# Mutating a nanobody against a Paenibacillus sigma factor

The target is a sigma-70 family RNA polymerase sigma factor from Paenibacillus.

Target sequence: MQGIDLIPWLQKLREGDEEAFRYVYDATVQDVYRIVALLIPRGQDIEDIMNEVYIQLWTSIANYDPERPFRYWLHGIVVRQVQDWKRKMWRKFRLFERHTLLEVKEEAPGTDRYALMNETGEEMRKILQRLSYKLRIVIVLRYYHEYSIAEIAQLLNLPEGTVKSRHHLALKELRKYSLFLSEDKGGDCFVH

Starting nanobody, numbered sequentially along the chain: ELQLVESGGGLVQAGGSLTVSCAASGRTSDIYAMGWSRQAPGKERELVAGIISLGFTKYADTVKGRFTISRDNAKNTLYLQMNSLKPEDTAMYYCAASTRPVPNWQFDYWGQGTQVTVSG

Predicted starting complex, target first:
């Protein structure tokens, strides 16, 4: 998305232009996949969420406020679709004696059409998967997509204090795996 | 005006396969989304599958992995391939379309329906 002017294409997309839809899809798909892949076990559910995101983009583009960053609006759709997936999984697990799924079998890297993570990204993904969903989504938005605490609160529809608390808890949990996030410098990063 | 005509319904044994088709005519260039819905006796109509531009698709959880929606834009024809059919799939199957962006698959054009009956 950086260095690409999407505004003319977004206007055409609102008019139902299929070429504009393809252009916006191509410009955004890796960014969207990165969020979903860091939050969801690899497999068919990632593809389903990706499909639903772009269905919502197509059907809801009339609701996009061009005075706001498009990336922020698109990531709002992504977050809602991941949250919907979490609700479905919680219902399914309750019906099927849910607790046996801590080691949900994932497909190997590169088994879906969106898999573009390198080896380092796969290692970090596995470490992040050890966090609870509530903590993991804050870390993903904060460090991989560089949102402020306030922006994350708005995206997740949570009070800022809750996001701050989850951010600190997530960093505390990550210390257990020899990965420390430095908070004392601009642009926080993982240690090791 | 946009017209939708289904065909290909019939009787099939459980575990069997069937393809239903929907021919679209008229204002086909205005189609924003298409899909299949079904209604069993005594039940409300439910979305079975939907498709939009670039071939993005959605399926009801009850048919996922068994049914495949596809669209041939050159023929203006929508298909639903139904595999591993169950008696619970017995219903009137309706082709539907929308000519505007609508959330939640709220279609504004409907066909007359084609009956699919799964025995056994």
């Amino acid at each position: 998305m950086q260095g690409i002017d999407l505004i003319p294409w977004l206007q055409k997309l609102r008019e139902g232009d299929e070429e504009a839809f393809r252009y916006v899809y191509d410009a955004t798909v890796q960014d969207v996949y990165r969020i979903v892949a860091l939050l969801i076990p690899r497999g068919q559910d990632i593809e389903d969420i990706m499909n639903e995101v772009y269905i919502q983009l197509w059907t809801s583009i009339a609701n996009y406020d061009p005075e706001r960053p498009f990336r922020y609006w698109l990531h709002g759709i992504v977050v809602r679709q991941v949250q919907d997936w979490k609700r479905k999984m919680w219902r399914k697990f309750r019906l099927f004696e849910r607790h046996t799924l801590l080691e949900v079998k994932e497909e190997a890297p590169g088994t879906d059409r969106y898999a573009l993570m390198n080896e380092t990204g796969e290692e970090m993904r596995k470490i992040l998967q050890r966090l609870s969903y509530k903590l993991r989504i804050v870390i993903v938005l904060r460090y991989y997509h560089e949102y402020s605490i306030a922006e994350i609160a708005q995206l997740l529809n949570l009070p800022e204090g809750t996001v701050k608390s989850r951010h600190h808890l997530a960093l505390k949990e990550l210390r257990k795996y020899s990965l420390f996030l430095s908070e004392d410098k601009g642009g926080d990063c993982f240690v090791h | 005006e946009l017209q939708l005509v289904e065909s290909g319904g019939g009787l099939v044994q459980a575990g069997g396969s069937l393809t239903v088709s929907c021919a679209a005519s008229g204002r086909t260039s205005d189609i924003y989304a298409m899909g299949w819905s079904r209604q069993a006796p005594g039940k409300e109509r439910e979305l079975v599958a939907g498709i939009i531009s670039l071939g993005f698709t959605k399926y009801a959880d009850t048919v996922k992995g068994r049914f495949t929606i596809s669209r041939d834009n050159a023929k203006n024809t929508l298909y639903l391939q139904m595999n591993s059919l169950k008696p619970e799939d017995t219903a009137m199957y309706y082709c539907a379309a929308s000519t505007r962006p609508v959330p939640n698959w709220q279609f504004d054009y409907w066909g007359q329906g084609t009956q699919v009956t799964v025995s056994g």

All structures and binding outcomes here are computed predictions, so experiments might show something different.

## Step 1: L54Y, F56W and T57I

Do L54Y, F56W and T57I make the nanobody stickier to the target?

No, it is predicted to be far less sticky, so the starting design remains the current lead. In its CDR2 loop, Leu54 rests against target Glu18, Phe21 and Arg22, Phe56 sits among target Phe21, Tyr25, Asn51, Tyr54 and Ile55, and Thr57 makes little contact. The variant has no reliable bound structure. Larger side chains may crowd this surface, but no single mutation can be blamed.

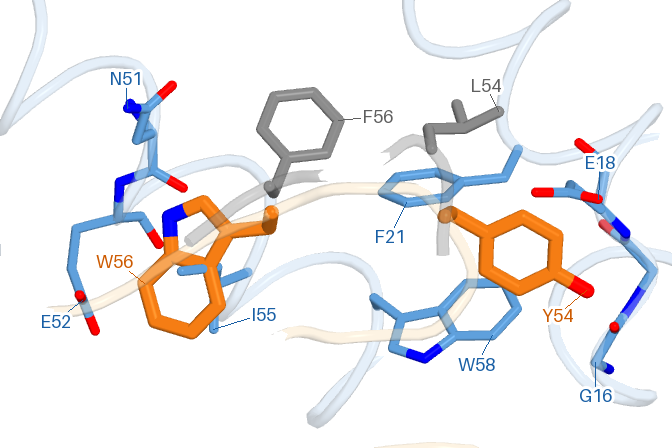
F56W and L54Y are overlaid on the earlier pose near target Glu18, Phe21 and Ile55, with old side chains gray, new ones orange and target residues blue. Here and below, any dashes link polar atoms that lie close in one sampled model; the text goes by what most predictions agree on, which may be fewer bonds.

## Step 2: W105F

How does the W105F variant bind compared with the current lead?

It is predicted to bind more tightly and becomes the current lead. Either ring at this CDR3 position lies against target Ile55. Elsewhere, binder Asp61 gains a salt bridge to target Lys88, and binder Lys58 packs against target Glu52. Target Glu18 loses its contacts with binder Leu54 but gains packing from binder Ser53. The smaller ring may let the whole nanobody settle more favorably.

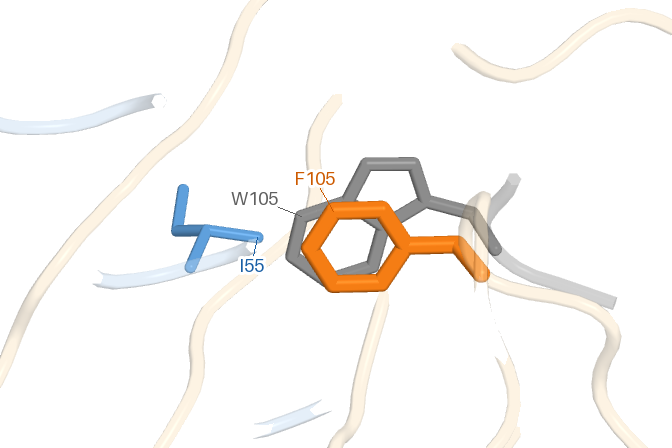
W105F is shown beside target Ile55.

## Step 3: Y32K, S53G and P103S

Do Y32K, S53G and P103S reduce binding?

Yes, predicted binding falls, and they are dropped. In CDR1, Lys32 keeps the tyrosine's contacts with target Gly16 and Trp58. Binder Gly53, however, gives up serine's hydrogen bond to target Glu18 and its packing against Glu18, Phe21 and Trp58. Binder position 103 remains peripheral, while neighboring Val102 loses a backbone hydrogen bond to target Thr59. The lost packing is a plausible cause, though it is not isolated.

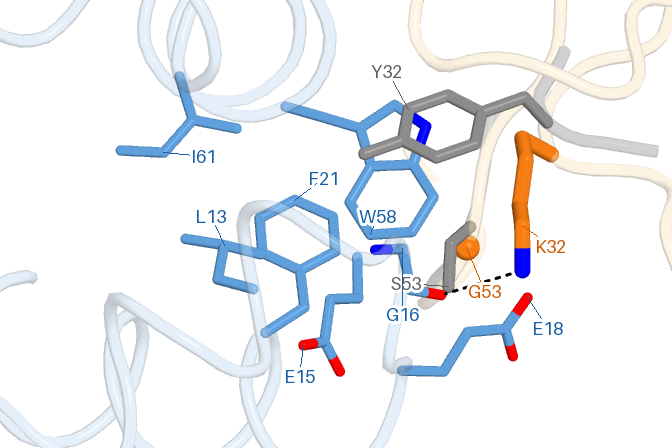
Y32K and S53G are shown with target Gly16, Glu18, Phe21 and Trp58.

## Step 4: I52A

Does the I52A variant lose affinity?

Yes, it loses much of its predicted affinity, and the current lead stands. Ile52 in CDR2 covers a hydrophobic patch formed by target Phe21, Ile55 and Trp58. With alanine, no dependable pose emerges, probably because a methyl group covers too little of the patch and nothing in this variant compensates.

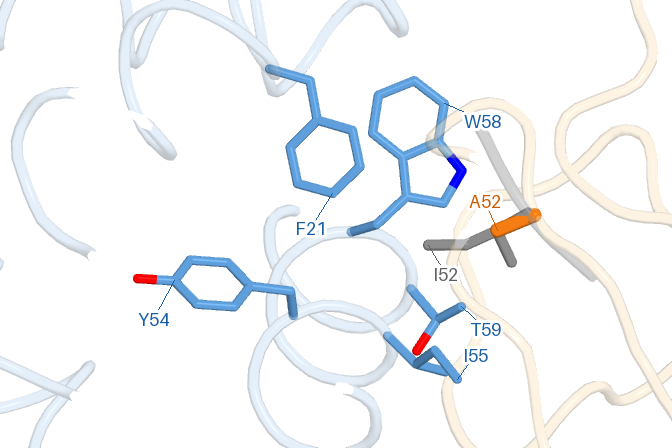
I52A is overlaid on the earlier pose near target Phe21, Ile55 and Trp58.

## Step 5: A33V, I52A and N104G

Do A33V, I52A and N104G make the nanobody a weaker binder?

No, it is predicted to be a stronger one, and all three are carried forward. Binder Ala52 only grazes the patch that isoleucine covered. Val33 in CDR1 just reaches target Trp58 and Thr59, whereas alanine made no lasting contact. In CDR3, Asn104 only brushed target Gln56, but Gly104 forms a backbone hydrogen bond to target Thr59.

Since I52A alone is damaging, its effect evidently depends on its companions. Valine may fill some vacated space, and glycine may let the loop bend toward the target.

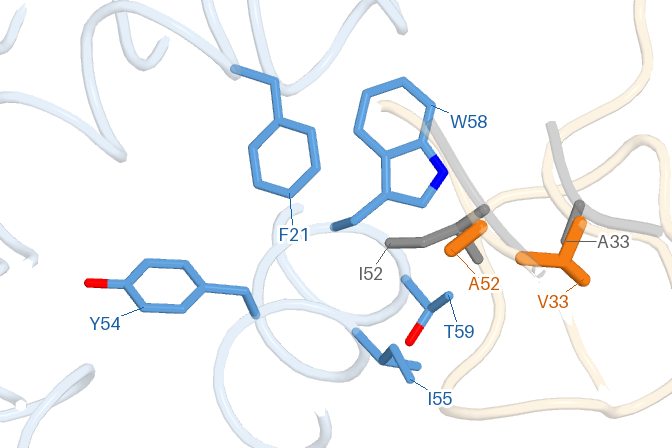
I52A and A33V are shown with target Phe21, Ile55, Trp58 and Thr59.

## Step 6: A52F

Does A52F raise binding?

It doesn't; it sharply lowers predicted binding, and alanine stays. Binder Ala52 touches target Ile55 and Trp58 only lightly, yet phenylalanine yields no convincing complex. A site that once held isoleucine may be too cramped for a rigid ring, especially with binder Val33 now present.

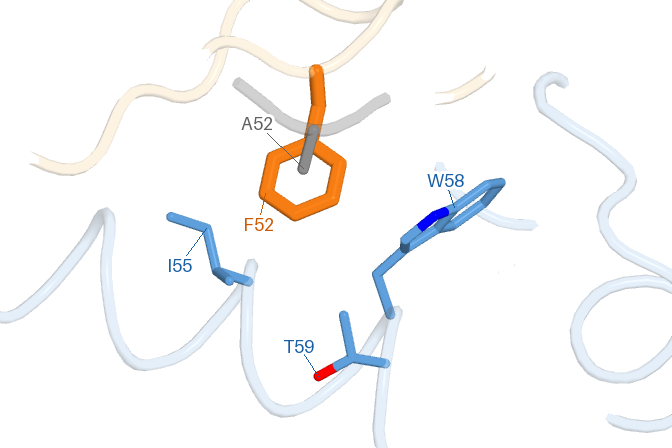
A52F is shown with target Ile55, Trp58 and Thr59.

## Step 7: G104N

Does G104N make the nanobody stickier?

No, it is modelled as far less sticky, so glycine is retained. Restoring asparagine replaces the residue whose backbone bonds to target Thr59, and the pose becomes uncertain. This isolates binder Gly104 as important alongside Val33 and Ala52. Asparagine was tolerated with Ala33 and Ile52, so the remodelled interface may rely on a backbone shape that glycine adopts more easily.

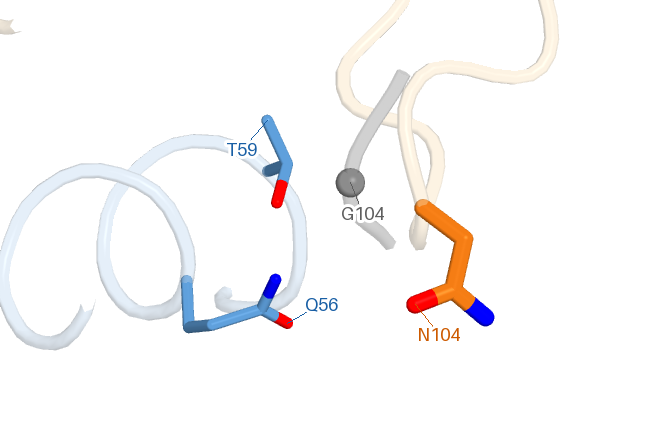
G104N is shown with target Gln56 and Thr59.

## Step 8: K58L, P101I and V102N

How does the variant with K58L, P101I and V102N bind compared with the current lead?

It is expected to bind far more weakly and is discarded. In the current lead, Lys58 in CDR2 forms a salt bridge with target Glu52. In CDR3, Pro101 skims target Thr59 and Ala62, and Val102 bonds backbone to backbone with that threonine. Leucine cannot keep the salt bridge, and the other mutations may reshape CDR3, but their shares cannot be separated and no trustworthy pose is available.

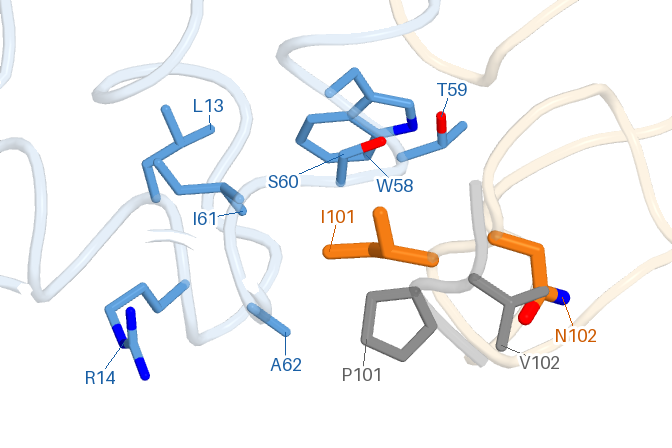
P101I and V102N are overlaid on the earlier pose near target Trp58, Thr59 and Ala62.

## Step 9: F56M

Does F56M reduce binding?

Yes, computed binding drops steeply, and phenylalanine stays. Binder Phe56 nestles against target Asn51, Ile55 and the aromatic Phe21, Tyr25 and Tyr54. Methionine is also hydrophobic but gives no well-defined complex, suggesting that this pocket needs the particular shape of a phenyl ring.

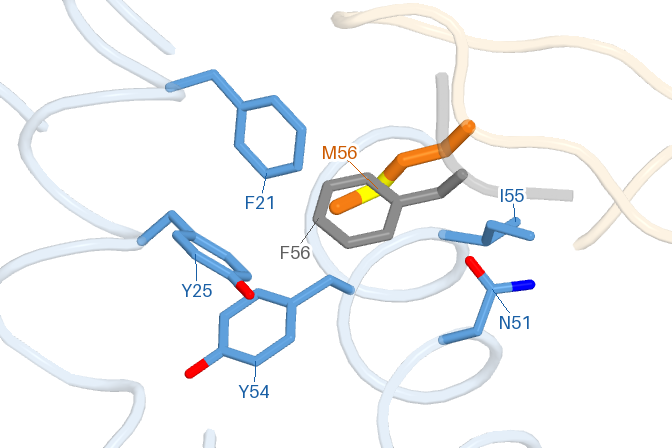
F56M is shown with target Phe21, Tyr25, Asn51, Tyr54 and Ile55.

## Step 10: Y32W, V33K and L54Q

Does the variant with Y32W, V33K and L54Q lose affinity?

Yes, a large loss is predicted, and none is kept. In the current lead, Tyr32 lies against target Gly16 and Trp58, Val33 borders that same tryptophan, and Leu54 leans on target Phe21 and Arg22. The variant cannot be placed reliably. Putting a charge and a polar amide beside aromatic surfaces may be costly, although the bulkier Trp32 on the binder could also contribute.

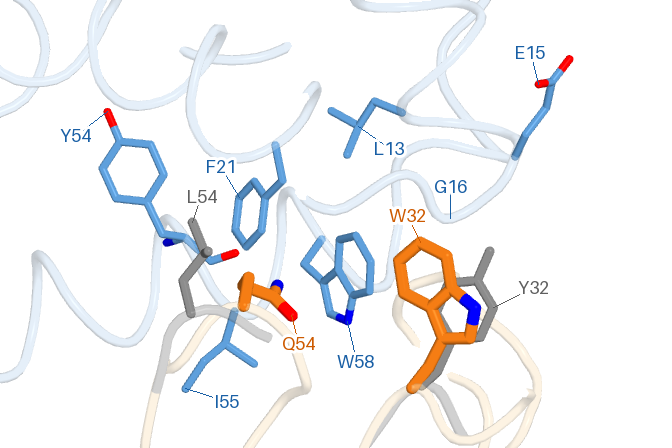
Y32W and L54Q are overlaid on the earlier pose near target Gly16, Phe21 and Trp58.

## Step 11: P101L

Does P101L make the nanobody a weaker binder?

Yes, it is predicted to be far weaker, so proline remains. Binder Pro101 makes glancing contact with target Thr59 and Ala62. Leucine also brushes target Arg14 and Trp58, but it packs firmly against nothing, and the nanobody shifts position. Proline's value may lie in holding CDR3 in shape.

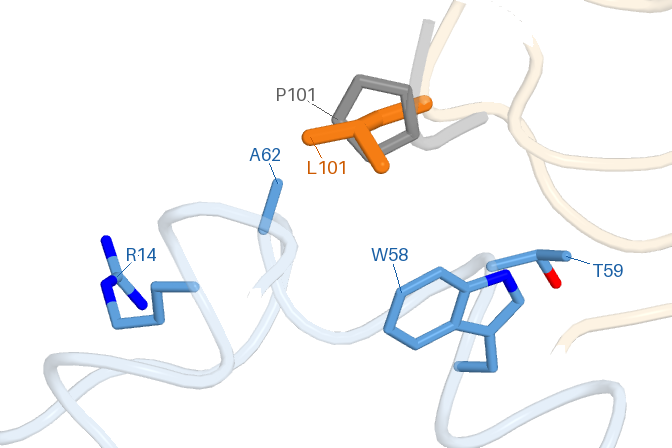
P101L is shown with target Arg14, Trp58, Thr59 and Ala62.

## Step 12: S53F

Does S53F raise binding?

It doesn't; modelled binding is much lower, and the current lead is unchanged. Binder Ser53 hydrogen-bonds to target Glu18 and fits against Glu18, Phe21 and Trp58. Phenylalanine leaves no credible pose, most likely because its ring is too large for that space.

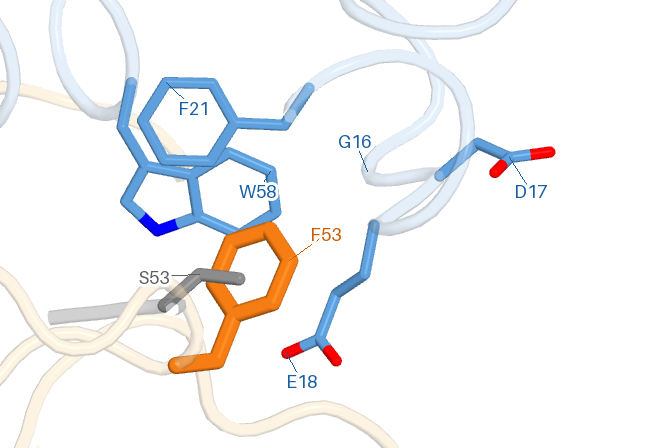
S53F is overlaid on the earlier pose near target Glu18, Phe21 and Trp58.

## Step 13: S53P

Does S53P make the nanobody stickier?

Yes, it is predicted to be stickier and becomes the current lead. Binder Pro53 gives up the hydrogen bond to target Glu18 but still packs against Glu18, Phe21 and Trp58, so that bond appears dispensable. A compact, nonpolar ring may suit these aromatic neighbors better than a hydroxyl, and it may also stiffen CDR2.

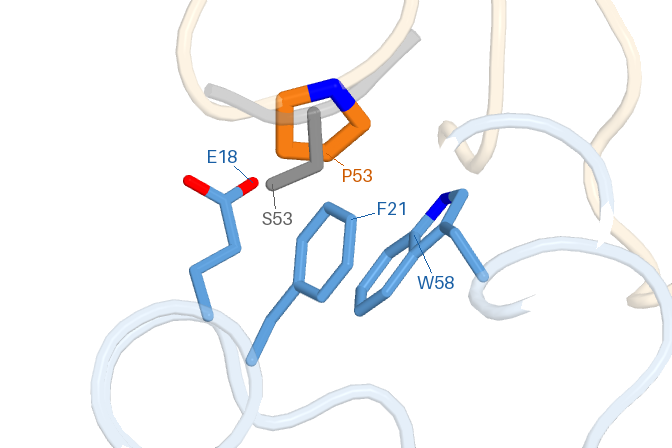
S53P is shown with target Glu18, Phe21 and Trp58.

## Step 14: Y32K

How does the Y32K variant bind compared with the current lead?

Its predicted binding is about the same, and tyrosine is kept. Binder Lys32 preserves the backbone hydrogen bond to target Trp58 but loses tyrosine's packing there and its contacts with target Gly16. The bond between binder Val102 and target Thr59 also disappears. These losses seem to cost little, which points toward S53G or P103S as the trouble in step 3, although the surrounding sequence has since changed.

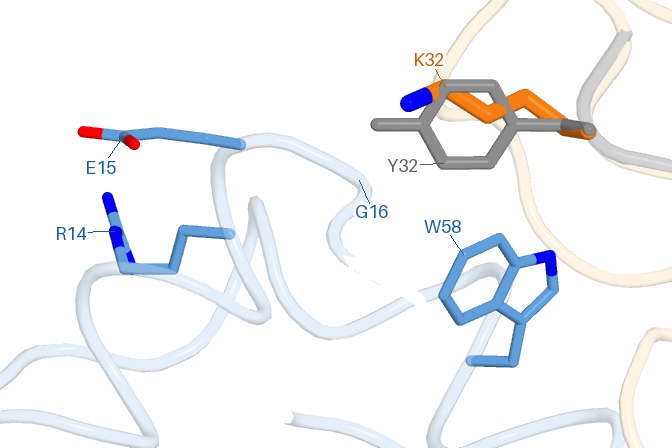
Y32K is shown with target Arg14, Glu15, Gly16 and Trp58.

## Step 15: F56Y

Does F56Y reduce binding?

Yes, it greatly reduces predicted binding and is rejected. Tyrosine adds only a hydroxyl to binder Phe56, yet the fit among target Phe21, Tyr25 and Tyr54 gives way to an uncertain pose. The pocket may lack either room or a hydrogen-bond partner for that group.

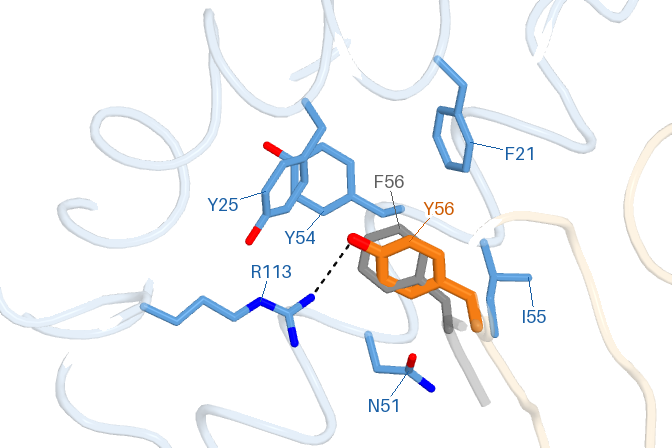
F56Y is shown with target Phe21, Tyr25, Asn51, Tyr54 and Ile55.

## What this target wants from a binder

The best design comes from step 13. It carries A33V, I52A, S53P, N104G and W105F, has a confidently modelled interface, and is predicted to bind far better than the start.

Final sequence: ELQLVESGGGLVQAGGSLTVSCAASGRTSDIYVMGWSRQAPGKERELVAGIAPLGFTKYADTVKGRFTISRDNAKNTLYLQMNSLKPEDTAMYYCAASTRPVPGFQFDYWGQGTQVTVSG

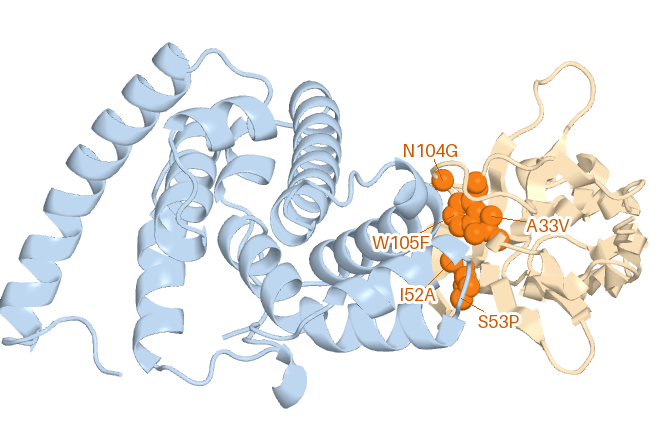
The final complex shows the target in pale blue and the binder in pale orange, with side chains that differ from the start as orange spheres.

The predictions favor closely fitted nonpolar side chains on the target's helical face around Phe21, Ile55 and Trp58. On the binder, that means phenylalanine at 56, compact proline at 53, and phenylalanine over tryptophan at 105. Binder Leu54 extends this packing, though it is never mutated alone. Alanine at 52 is favored only in the company of Val33 and Gly104.

In CDR3, the predictions favor Pro101 and Gly104, probably for the backbone shape they present to target Thr59. Binder position 32 accepts tyrosine or lysine, both keeping a backbone bond to target Trp58. Binder Lys58, Asp61 and Lys64 supply complementary charges for target Glu52, Lys88 and Asp48, respectively, although their individual worth is untested.

The predictions argue against large rings at binder positions 52 and 53, shrinking Ile52 on its own, and even conservative replacements of Phe56.